The target is a two-component system response regulator from a Cytophagales bacterium, possibly a single domain of it, and the binder is a nanobody. All structures and outcomes here are predictions, and none has been tested experimentally.

Target sequence: MKNKILFVDDSKTILALVSGLFGSNYQLVCKQDAKEALNAIKQDFIPDLIITDLNMPDMNGYEFVRKLKSDQNLEKIPIIVLSGIGESAERLKLYKMGVDEYLLKPFNPEELLVRVEKILNRHSQLKLEFAEA

Starting nanobody: QVQLVESGGGLVQAGGSLRLSCTASGRTSEIFNIAWFRQAPGKEREFLATVNWGSGGTYYMDSVKGRFTISRDKGKNTVYLQMDSLKPEDTAVYYCTAILFFNIVIIYWGQGTQVTVSS

Numbering runs sequentially along each chain and follows no antibody scheme. The nanobody sits along the target's helical stretch from K12 to S24. Its framework residues F37, F47 and W109 cover the early part, where E44 forms a salt bridge with target K12. CDR1 lies near target G20 and L21, CDR2 extends from the helix to the strand carrying L28 and C30, and CDR3 touches T13, A16, L17 and P109. Each round mutates the parent sequence, meaning the best design so far.

## Round 1: Y59L

Binder Y59, in CDR2, rests against target S19, L28, V29 and C30 and hydrogen-bonds to the C30 backbone. With leucine in its place, the design ranks lower. The variant has no reliable pose, but a smaller, branched side chain may cover this patch less well than a flat ring.

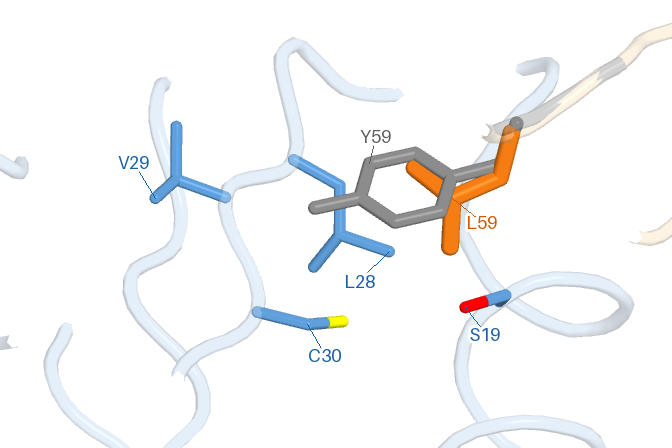
Y59L, laid onto the parent's pose, beside target S19, L28, V29 and C30, with the old side chain gray, the new one orange and target residues blue. Throughout, dashed lines are the polar contacts of just the one model drawn; the text goes by what most predictions agree on, which may be fewer bonds.

## Round 2: Y59W

The same tyrosine, spanning helix and strand, becomes the larger tryptophan. The ranking is essentially unchanged, and the parent stays. The pose is uncertain, though the contrast with leucine suggests that an aromatic ring matters here.

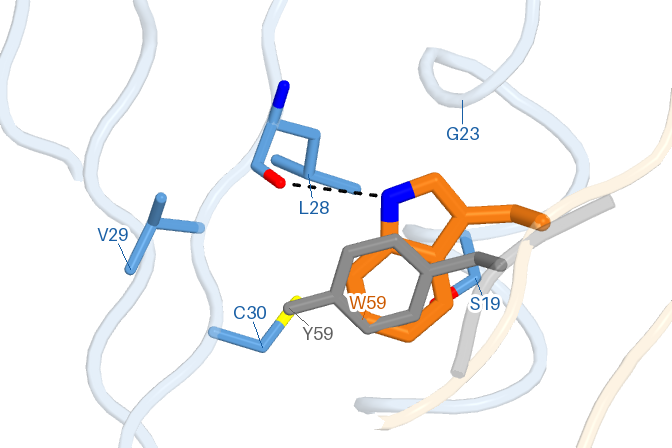
Y59W with target S19, G23, L28, V29 and C30.

## Round 3: G57I

Binder G57, in CDR2, only grazes target S24. Isoleucine here leaves the design about level with the parent and is not kept. I57 reaches target G23 and S24, and there are small gains elsewhere, but binder N33 loses G20 and V105 loses L17 and P109. These changes may simply cancel.

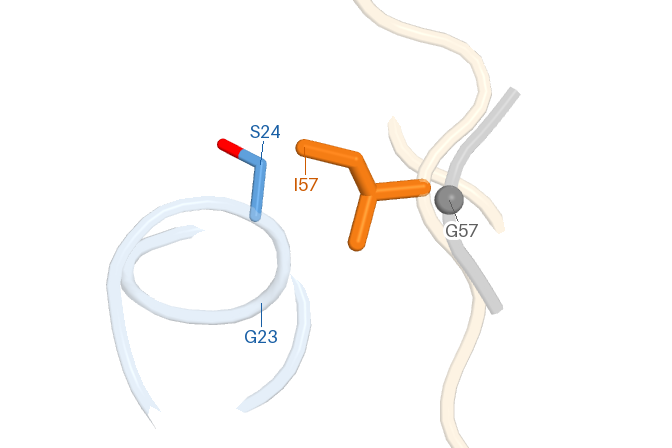
G57I with target G23 and S24.

## Round 4: N52D

Binder N52, in CDR2, hydrogen-bonds to the backbone of target G20. Changing it to aspartate weakens the modelled interaction, and no dependable pose emerges. Asparagine can donate a hydrogen bond to a backbone carbonyl, whereas charged aspartate cannot, which may explain the loss.

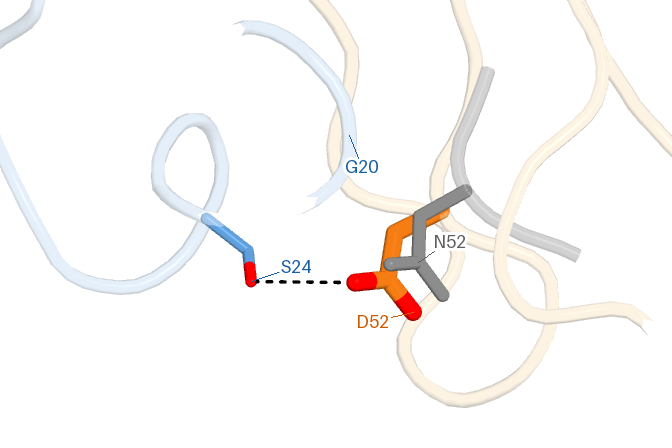
N52D with target G20 and S24.

## Round 5: I99V

In CDR3, binder I99 lies against target A16 and L17. Trimming it to valine gives a predicted loss. The variant cannot be placed with confidence, but the missing carbon plausibly leaves a gap against this nonpolar part of the helix.

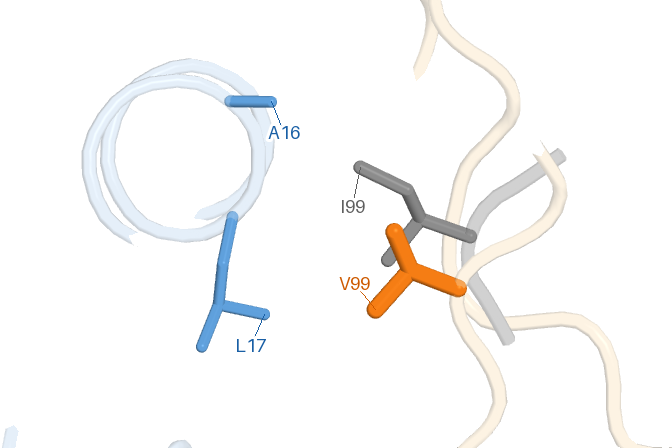
I99V with target A16 and L17.

## Round 6: T50I

Binder T50, in CDR2, touches target S19. The modelled interface deteriorates when it becomes isoleucine. With the pose unresolved, the cause is a guess: isoleucine is bulkier and lacks the hydroxyl, and either difference could matter so close to the helix.

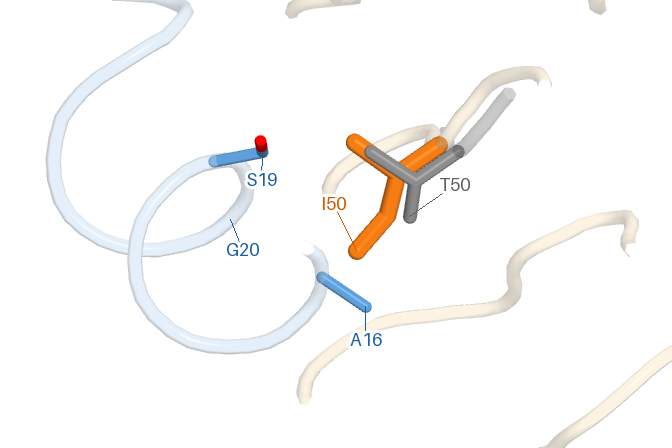
T50I with target A16, S19 and G20.

## Round 7: Y59M

Methionine replaces the binder tyrosine that contacts target S19 and L28 through C30. This variant ranks below the parent and has no trustworthy pose. As with leucine, a nonpolar side chain without a ring seems a poor substitute.

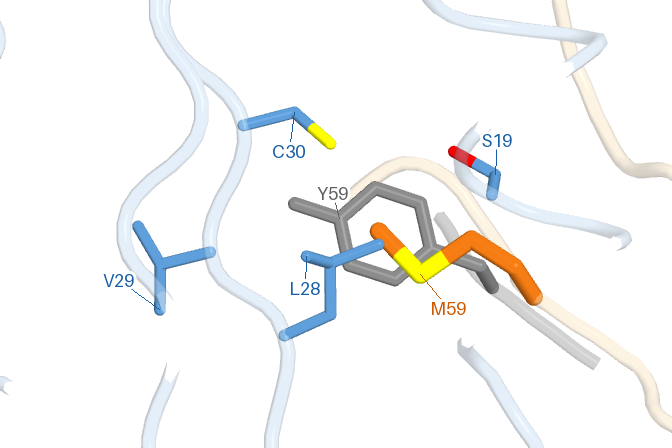
Y59M with target S19, L28, V29 and C30.

## Round 8: Y59F

Phenylalanine removes only the hydroxyl from binder Y59, the residue bonded to the backbone of target C30. The modelled interaction gets stronger, and Y59F enters the parent sequence.

F59 keeps target S19, L28 and C30 and adds G23, while giving up V29 and the hydrogen bond. That bond is evidently dispensable. Taken together, the substitutions here suggest that the site suits an aromatic ring, which may settle more comfortably without a hydroxyl or the bulk of tryptophan.

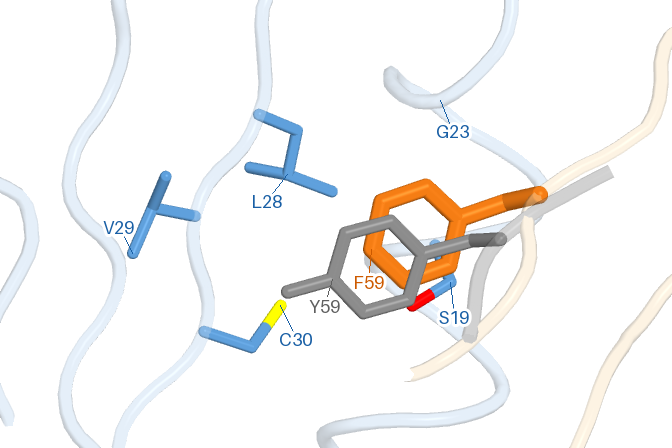
Y59F with target S19, G23, L28, V29 and C30.

## Round 9: T50W

Binder T50, next to target S19, becomes tryptophan. The predicted loss is large, and the variant finds no convincing pose. Since isoleucine also ranks lower, the likely reason is that there is little room between this position and the helix.

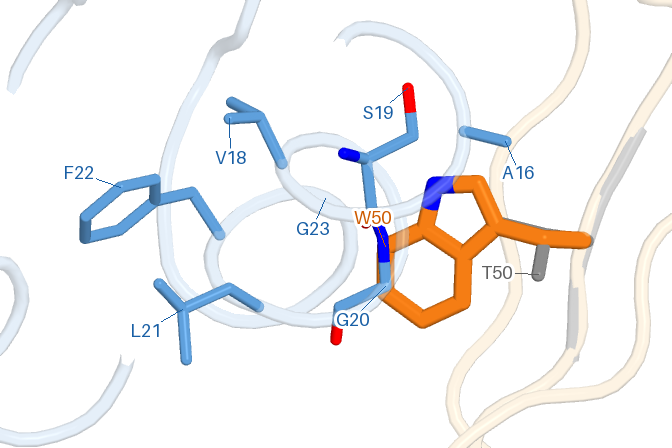
T50W, laid onto the parent's pose, with target A16 and V18 through G23.

## Round 10: I99S

Serine replaces binder I99, which covers target A16 and L17 in the starting design. The design ranks lower, with its placement in doubt. Serine and valine both shorten the side chain, so the helix probably needs isoleucine's nonpolar reach.

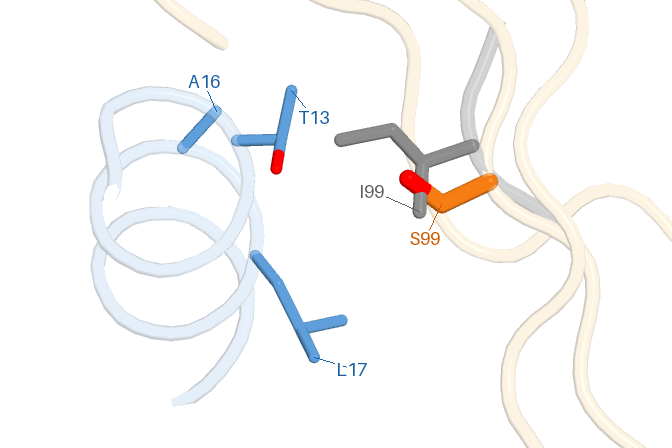
I99S with target T13, A16 and L17.

## Round 11: N33V

Binder N33, in CDR1, touches target G20 and hydrogen-bonds to the A16 backbone. Valine brings a predicted gain, and N33V is carried forward alongside Y59F.

V33 sits against target L17 and G20, and binder T50 now makes a hydrogen bond to the A16 backbone. Binder F32 shifts from target G20 and L21 to P109 and E110, while F101 loses E110. Valine probably suits the nonpolar surface around L17 better than an amide does, with T50 making up for the lost bond.

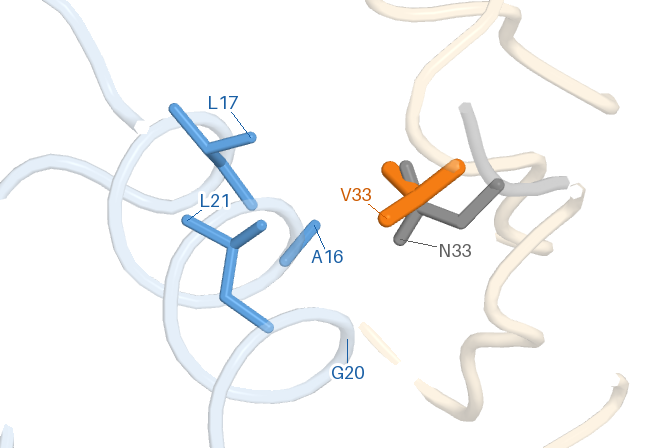
N33V with target A16, L17, G20 and L21.

## Round 12: F32L

In the parent sequence, binder F32 of CDR1 lies against target P109 and E110. With leucine there, the modelled interface improves, and F32L joins the parent.

L32 keeps P109 and trades the charged E110 for nonpolar L17. Binder V33 gains target L21 and T50 gains packing against A16, while F47 loses S19 and F59 loses G23. The smaller side chain may let CDR1 nestle closer to the target's leucines.

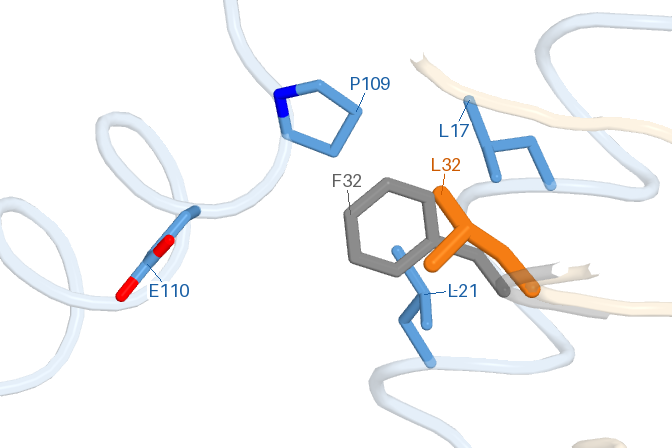
F32L with target L17, L21, P109 and E110.

## Round 13: L100G

Binder L100 is in CDR3 but has no consistent contact with the target. Replacing it with glycine makes no real difference to the ranking, so the parent is retained. G100 is also out of contact, which suggests that this side chain contributes little to the interface.

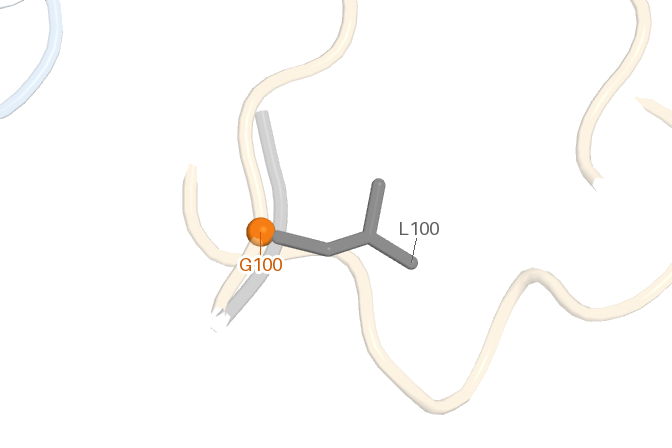
L100G, with no target residue near enough to draw.

## Round 14: G57V

Valine replaces binder G57, which just brushes target S24. The modelled interaction gets weaker. V57 reaches G23 and S24, but binder V33 loses target L21 and T50 loses G20.

As with isoleucine, contact at the end of the helix seems to come at a cost elsewhere. The two were tested in different parents, so their outcomes do not show that one residue suits the position better than the other.

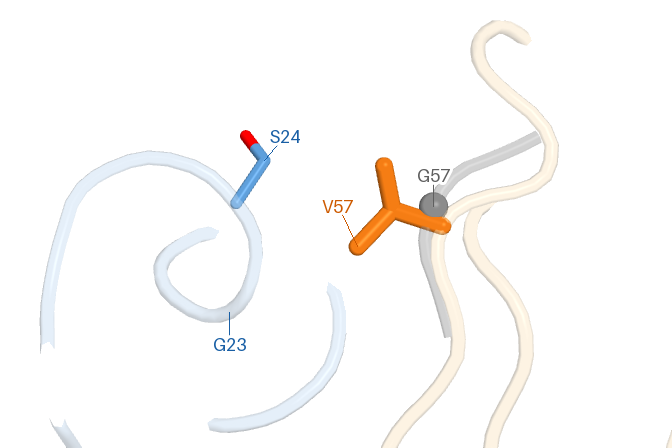
G57V with target G23 and S24.

## Round 15: E30R

Binder E30, in CDR1, makes no lasting contact with the target. Reversing its charge with arginine yields neither a predicted gain nor a loss, and the mutation is dropped. R30 finds no steady partner either, so charge here appears to matter little.

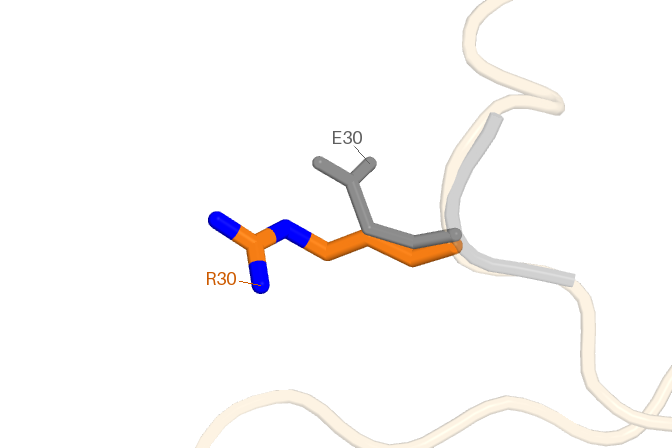
E30R, with no target residue close enough to be shown.

## Round 16: N52L

Leucine replaces binder N52, the hydrogen-bond partner of the target G20 backbone. The design ranks far lower. L52 lies against G20 and L21, and binder F47 and F59 regain S19 and G23, but the hydrogen bond is gone, V33 loses L21 and V105 loses L17. Neither leucine nor aspartate can donate that bond, which points to the asparagine amide as the important feature.

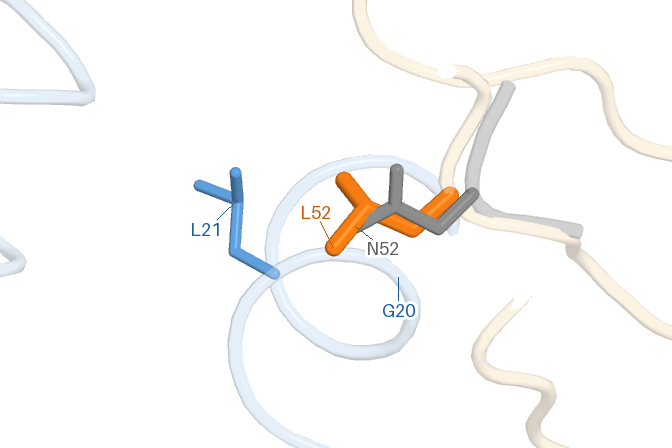
N52L with target G20 and L21.

## The final design and what the target wants

The best design is the parent from round 12, carrying Y59F, N33V and F32L. It ranks far higher than the start, and its interface is predicted with moderate confidence.

Final nanobody: QVQLVESGGGLVQAGGSLRLSCTASGRTSEILVIAWFRQAPGKEREFLATVNWGSGGTFYMDSVKGRFTISRDKGKNTVYLQMDSLKPEDTAVYYCTAILFFNIVIIYWGQGTQVTVSS

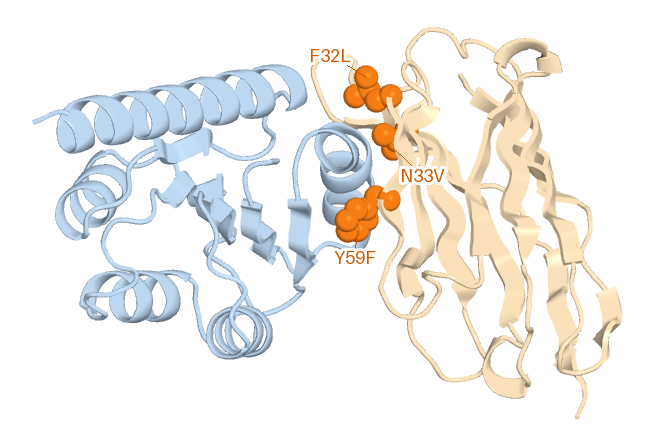
The whole final complex, with the target pale blue, the binder pale orange and the side chains that differ from the start as orange spheres.

The predictions favor a close, mostly nonpolar fit along the target helix. Binder L32 and V33 supply modest aliphatic side chains for the patch formed by target L17, G20, L21 and P109. Isoleucine at binder position 99 covers target T13 and L17, and phenylalanine at 59 bridges target S19 to L28 and C30.

Amid this packing, the models favor small polar residues that bond to the helix backbone: binder T50 to target A16, and binder N52 to target G20. The framework residues F37, F47 and W109, the salt bridge from E44 to target K12, and CDR3 residues F101, I104, V105 and I107 complete the interface, though no round mutates them.

The predictions argue against a larger side chain at binder position 50, losing the amide at 52, a nonaromatic residue at 59 or a shorter one at 99. Adding bulk at 57 brings new contacts without a predicted gain, and the mutations tried at 30 and 100, which make no steady target contact, leave the ranking about where it is.